# Reviewing a nanobody against a DUF465 protein

A glutamine on a helix of the target, a DUF465 domain-containing protein from Pseudomonadota, sits where two loops of the starting nanobody converge. Every structure and binding effect described here is computed, not measured.

Target sequence: MQTEHLDHALEQEFAGHGQTIHNLKVSDPAFKSLLELNHQIWREIHNIENGVTAASDDYLTALRKQRLSILDDVARHISAAEQ

Starting nanobody: QVQLVESGGGSVQAGGSLRLSCAASGNLRLFNYVGWFRQAPGKEREGVAALIVGTDYTYYADSVKGRFTVSLDNAKNTVYLQMNSLKPEDTALYYCAAILVVYGESGILPEDVDYWGQGTQVTVSA

Modelled complex:
């Protein structure tokens, strides 16, 4: 449930790149780590937004900023692999 | 296998300044938090300062707030701790630390740390 659902959601954010993402997850430990961190941050943001976890506005803002930075890194890995 | 190597420790008189550096062998952008802990003789290792990588969100222990500044230079893959207005109570072994996992806002604890540096000694004389 958890891992497969989140992998699918990430693949929808990078529509058309699913095979590249899969190949990179298997072959590139740094890329896999990057996706794992994105997953944890996404979950934490979701929990804060839905009131499951209490957090300051500054912390939530930082997590959103961190996730955007990670997604930029993911995009760069995908582009490099597809060249 | 990430390696963290601290430098910049030394002896200084009270009121002085030191800047610690922590060079990482792995890409710091893969971590959630990076920062600094310290351990004085006979005391437990305590969190000093940390930041969420890629952001301006920082944590400081109350005892150092306003005197210490943590920062990250992505180009050099290096974490810094600028220590101003040093006091004898700041005497300790200072460790660079990196945390991979999101544990929430509530704290940076030694048991959460995935990678430690070897430590650099800071000695502040009266």
């Amino acid at each position: 449930m958890q891992t497969e659902h989140l992998d699918h959601a990430l693949e929808q954010e990078f529509a058309g790149h699913g095979q590249t993402i899969h190949n990179l997850k298997v072959s590139d430990p740094a890329f896999k780590s990057l996706l794992e961190l994105n997953h944890q941050i996404w979950r934490e943001i979701h929990n804060i937004e839905n009131g499951v976890t209490a957090a300051s506005d500054d912390y939530l803002t930082a997590l959103r900023k961190q996730r955007l930075s990670i997604l930029d890194d993911v995009a760069r890995h995908i582009s490099a692999a597809e060249q | 296998q990430v390696q963290l190597v601290e430098s910049g420790g030394g002896s200084v008189q009270a009121g002085g300044s030191l800047r610690l550096s922590c060079a990482a062998s792995g890409n710091l952008r893969l971590f959630n938090y990076v920062g600094w802990f310290r351990q004085a003789p006979g005391k437990e290792r305590e969190g000093v300062a940390a930041l969420i990588v890629g952001t301006d969100y920082t944590y400081y222990a109350d005892s150092v707030k306003g005197r210490f500044t943590v920062s990250l230079d992505n180009a050099k893959n290096t974490v810094y701790l600028q220590m101003n207005s040093l006091k004898p109570e700041d005497t300790a072994l200072y460790y660079c630390a990196a945390i991979l996992v999101v544990y929430g806002e509530s704290g940076i604890l030694p048991e959460d740390v995935d990678y430690w540096g070897q430590g650099t000694q800071v000695t502040v004389s009266a």

Numbering is sequential along each chain, not by an antibody scheme. That glutamine, the target's Gln66, hydrogen-bonds to the backbone of CDR1 and CDR2. Each round mutates the parent, the best nanobody so far.

## 1. Leucine in place of Glu105

There is reason to expect that leucine in place of Glu105 makes binding far weaker. This CDR3 glutamate hydrogen-bonds to the target's Ser56, including its backbone, and rests against Tyr59. Leucine cannot make those bonds, and the variant has no reliable docked position.

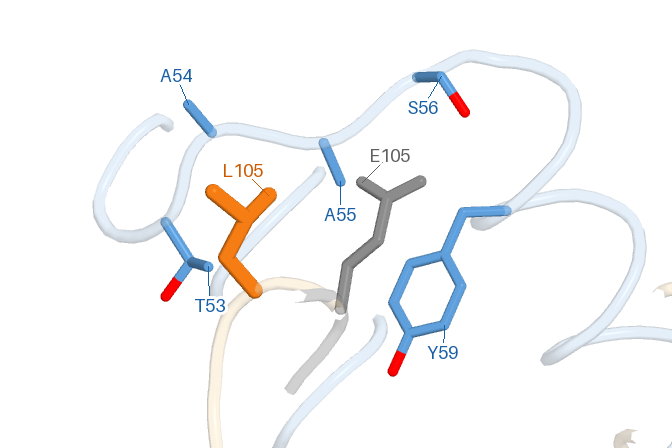
Leucine (orange) in place of Glu105 (gray), with target residues including Ser56 and Tyr59 in blue. Each close-up shows one of several predicted models, with close polar atoms joined by dashes; some don't hold up in repeat predictions, and the text doesn't count them.

## 2. Valine in place of Glu105

With valine in place of Glu105, the predicted outlook is strongly negative. Valine keeps no lasting contact with the target, and the binder's Val102 loses its hold on target Gln40. Both substitutions suggest that glutamate's polar tip anchors CDR3.

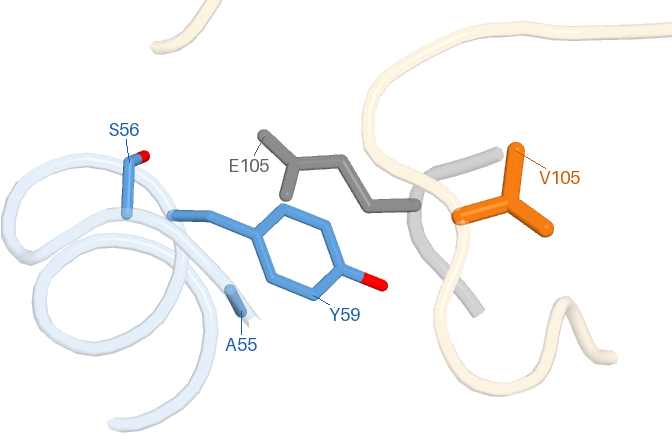
Valine in place of Glu105, with target Ala55, Ser56 and Tyr59.

## 3. Leucine in place of Asn32

Modelled binding deteriorates with leucine in place of Asn32 in CDR1. The backbone bond to target Gln66 survives, but CDR3 contacts change: Gly104 gains a backbone bond to target Glu44, while Val102 lets go of target Gln40 and Ile41.

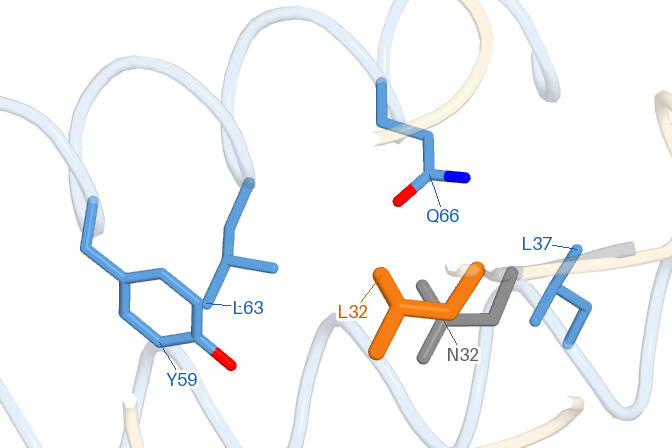
Leucine in place of Asn32, with target Leu37, Tyr59, Leu63 and Gln66.

## 4. Glutamine in place of Thr55

All told, the variant with glutamine in place of Thr55 is predicted to bind far more weakly. This CDR2 threonine lies against the target's Ala62 and Gln66. With glutamine the docking becomes uncertain, perhaps because a longer side chain cannot fit so close to the helix.

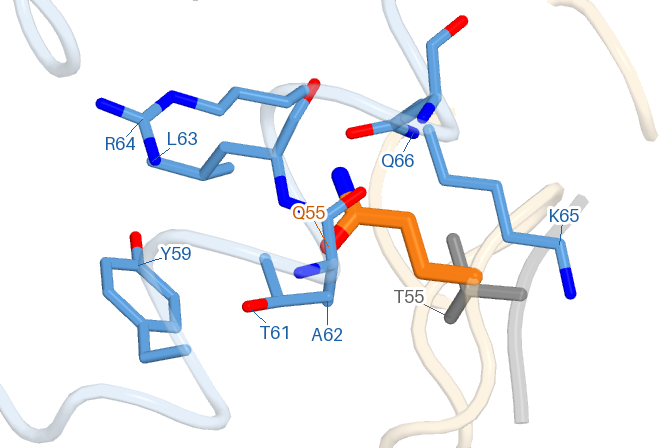
Glutamine in place of Thr55, overlaid on the parent's pose, with target Ala62, Lys65 and Gln66.

## 5. Lysine in place of Thr55

For lysine in place of Thr55, the computed verdict is a severely impaired binder. Threonine's snug contact again gives way to an unsettled complex. Length is the likely shared problem, and positive charge near target Lys65 may add to it.

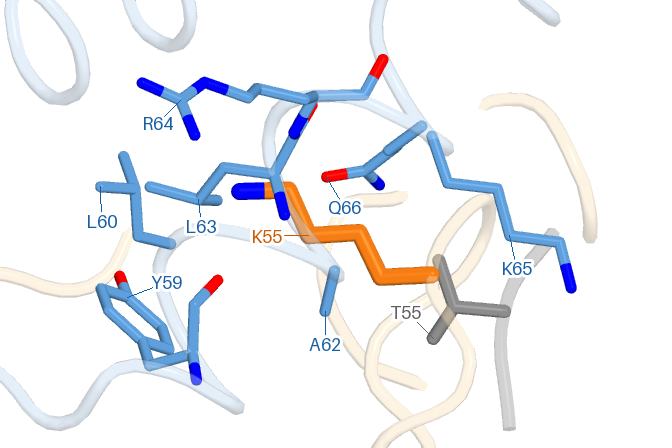
Lysine in place of Thr55, overlaid on the parent's pose, with target Ala62, Lys65 and Gln66.

## 6. Threonine in place of Asn32

Threonine in place of Asn32 is expected to make binding far weaker. Its backbone still bonds to target Gln66, but the binder loses hydrogen bonds from Arg29 to target Ser69 and from Val102 to target Gln40. Both replacements disturb Val102, so asparagine may help position neighboring loops.

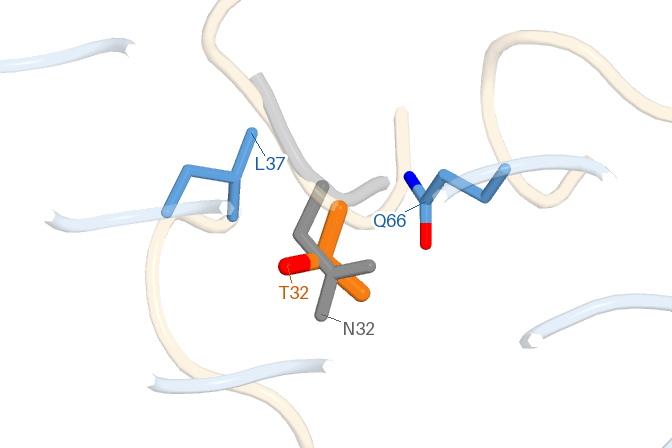
Threonine in place of Asn32, with target Leu37 and Gln66.

## 7. Serine in place of Val101

Serine in place of Val101 has a positive predicted outlook and joins the parent. Either CDR3 side chain only grazes target Gln40, and the binder's Asn32 actually loses its backbone bond to target Gln66. The contacts do not explain the gain.

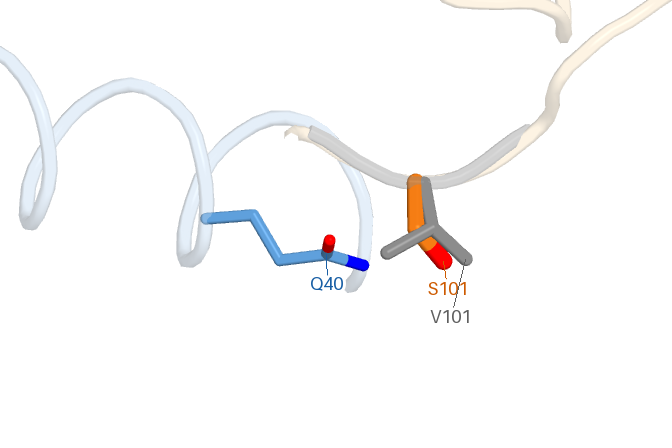
Serine in place of Val101, with target Gln40.

## 8. Arginine in place of Tyr103

Computed binding improves with arginine in place of Tyr103, and the mutation is carried forward. Neither CDR3 side chain touches the target consistently. However, the binder's Phe31 and Asn32 gain backbone bonds to target Gln66, suggesting an indirect effect on how CDR1 sits.

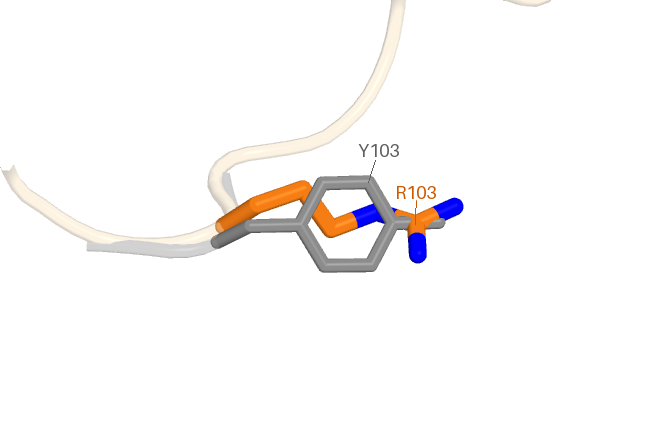
Arginine in place of Tyr103, with no target residue near enough to draw.

## 9. Asparagine in place of Leu30

Overall, the variant with asparagine in place of Leu30 is predicted to bind about as well as the parent, which stays. Leucine in CDR1 packs against the target's Ala30 and Leu34, whereas asparagine only skims that patch. A salt bridge from binder Asp56 to target Lys65 also disappears. Neither contact seems essential.

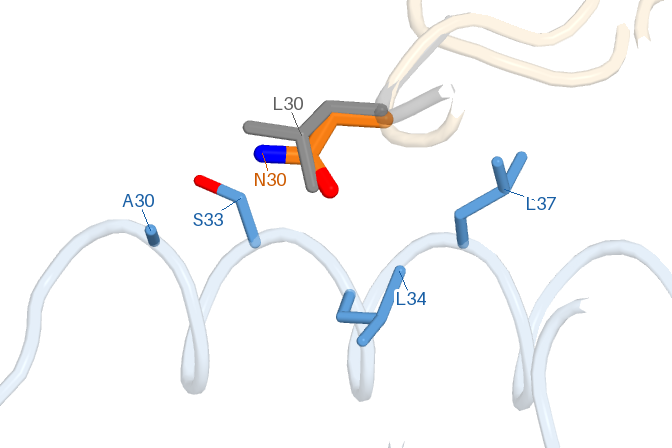
Asparagine in place of Leu30, with target Ala30, Ser33, Leu34 and Leu37.

## 10. Tryptophan in place of Leu30

The modelled verdict on tryptophan in place of Leu30 is an impaired binder. It covers target Ala30 and Leu34 just as leucine does, so the contacts leave the decline unexplained. This patch may tolerate reduced packing better than extra bulk.

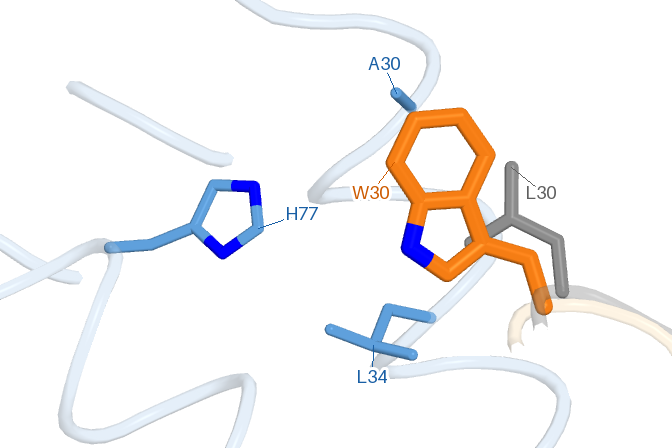
Tryptophan in place of Leu30, with target Ala30, Leu34 and His77.

## 11. Leucine in place of Ser101

There is reason to expect weaker binding with leucine in place of Ser101. Leucine presses against target Gln40, which serine merely brushes, but the binder's Asn32 loses a hydrogen bond to target Gln66. Since serine also outperforms valine, a small polar residue appears to suit this spot.

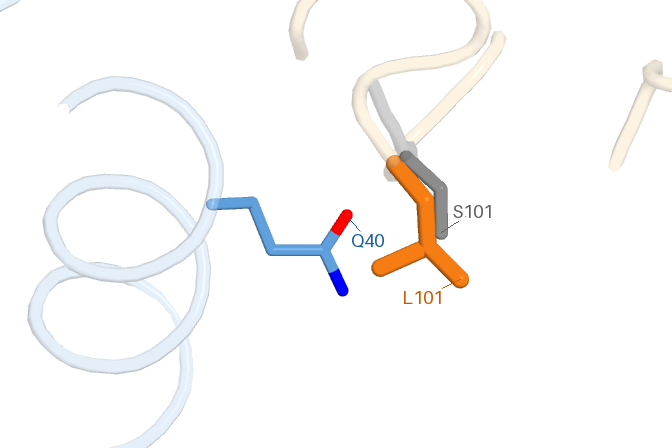
Leucine in place of Ser101, with target Gln40.

## 12. Isoleucine in place of Tyr57

For isoleucine in place of Tyr57, the computed outlook is strongly negative. The CDR2 tyrosine spreads across the target's Asp58, Tyr59 and Ala62, and without it no dependable binding arrangement emerges. A branched aliphatic side chain probably cannot replace that broad, flat ring.

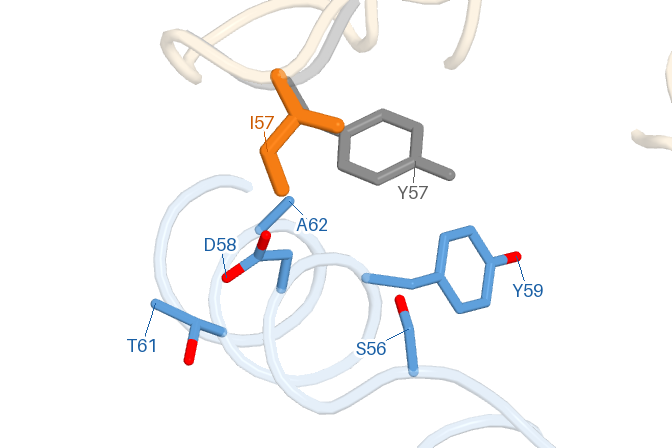
Isoleucine in place of Tyr57, overlaid on the parent's pose, with target Asp58, Tyr59 and Ala62.

## 13. Alanine in place of Val102

Predicted binding deteriorates with alanine in place of Val102. Valine packs against the target's Gln40, Ile41 and Glu44 and bonds to Gln40 through its backbone. Alanine keeps only the Glu44 contact, and binder Asp56 loses its salt bridge to target Lys65. Valine's branches likely seat CDR3 on this helix.

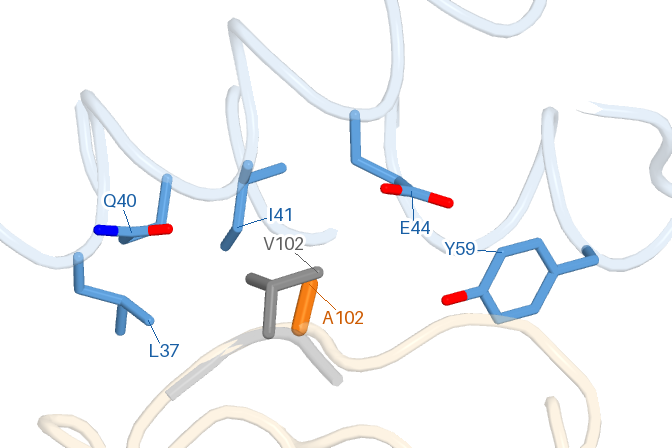
Alanine in place of Val102, with target Gln40, Ile41 and Glu44.

## 14. Tyrosine in place of Thr55

All told, tyrosine in place of Thr55 gives far weaker modelled binding. The parent's threonine nestles against target Ala62, Lys65 and Gln66, while the variant cannot be placed with confidence. Neutral, charged and aromatic replacements fare alike, which points to size as the constraint.

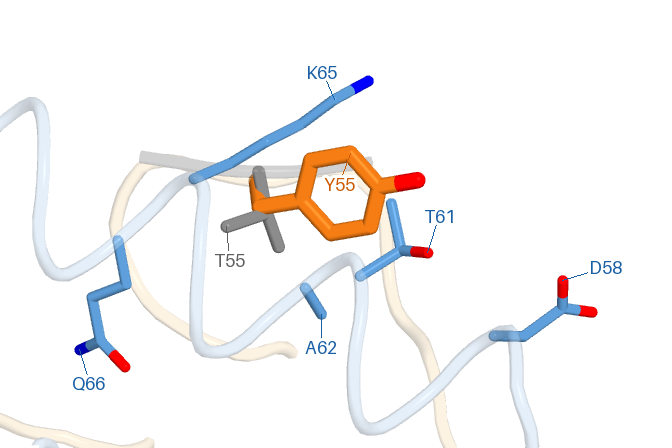
Tyrosine in place of Thr55, with target Ala62, Lys65 and Gln66.

## 15. Tyrosine in place of Val53

The predicted verdict on tyrosine in place of Val53 is a roughly equivalent binder, so the parent stays. This CDR2 position trades its backbone bond to target Gln66 for a glancing contact, and binder Asn32 loses its backbone bond there too. Why this costs so little is unclear.

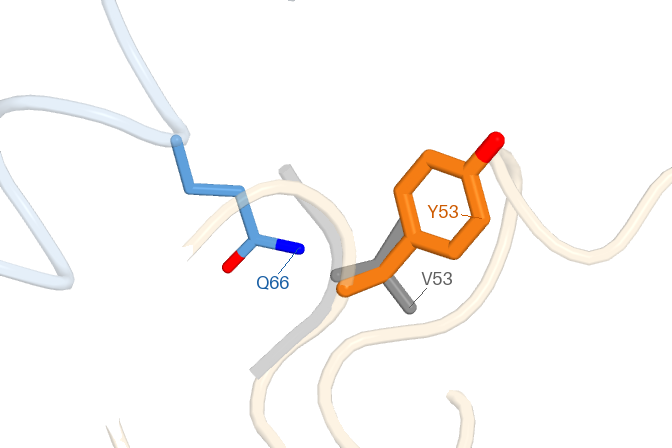
Tyrosine in place of Val53, with target Gln66.

## 16. Lysine in place of Gly104

Lysine in place of Gly104 is expected to weaken binding. Glycine lightly touches the target's Glu44 and Tyr59. Lysine only brushes Tyr59 and forms no salt bridge with Glu44, although binder Arg103 gains a backbone bond to target Tyr59. The loop may depend on glycine's flexibility or small size.

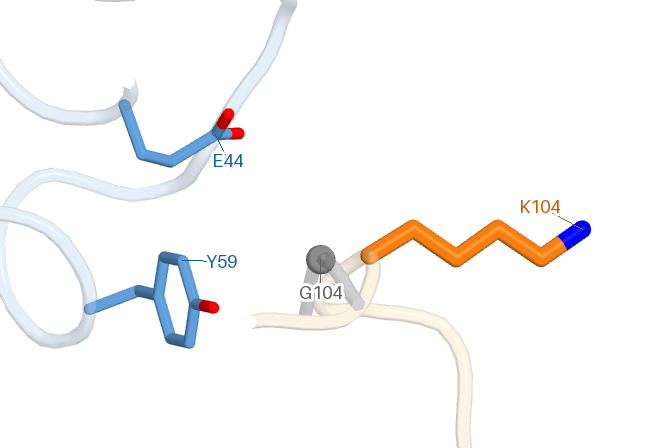
Lysine in place of Gly104, with target Glu44 and Tyr59.

## 17. Arginine in place of Leu100

The predicted outlook for arginine in place of Leu100 is positive, and this variant becomes the parent. Both CDR3 residues make only marginal contact with target Leu37, and binder Arg29 loses its hydrogen bond to target Ser69. Nothing in these contacts accounts for the improvement.

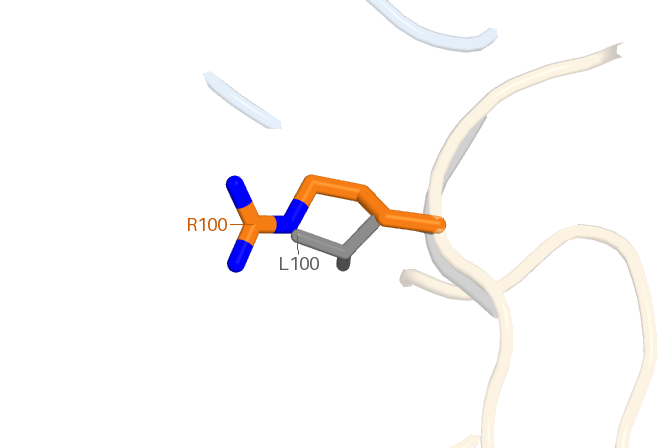
Arginine in place of Leu100, with no target residue near enough to draw.

## The resulting design

The best design carries Arg100, Ser101 and Arg103. It is predicted to bind far better than the starting nanobody, with a confidently modelled interface.

Final nanobody: QVQLVESGGGSVQAGGSLRLSCAASGNLRLFNYVGWFRQAPGKEREGVAALIVGTDYTYYADSVKGRFTVSLDNAKNTVYLQMNSLKPEDTALYYCAAIRSVRGESGILPEDVDYWGQGTQVTVSA

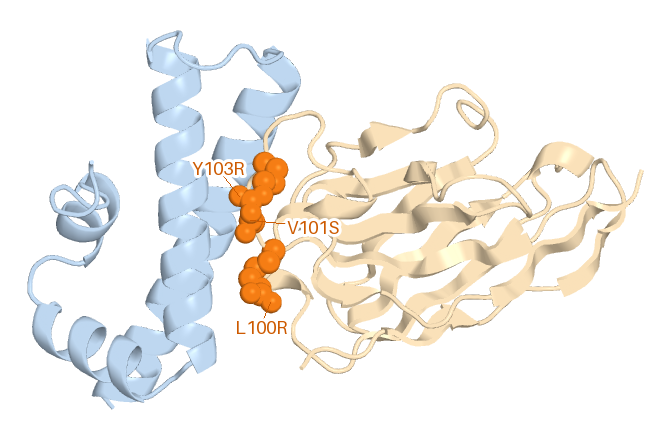
The final complex, with the target pale blue, the binder pale orange and the mutated side chains as orange spheres.

## What this target wants

The predictions favor keeping the binder's main anchors: glutamate at 105 to hydrogen-bond with target Ser56, tyrosine at 57 across target Asp58, Tyr59 and Ala62, compact threonine at 55 against the same helix, and valine at 102 on target Gln40, Ile41 and Glu44. They also favor asparagine at binder position 32, beside target Gln66, and glycine at 104.

The computed gains come at the fringe of the interface, where arginine at binder positions 100 and 103 and serine at 101 replace hydrophobic or aromatic residues. Position 53 tolerates tyrosine, and position 30 tolerates asparagine. The models argue against larger side chains at 55, aliphatic ones at 105, tryptophan at 30, leucine at 101, and trimming either Tyr57 or Val102.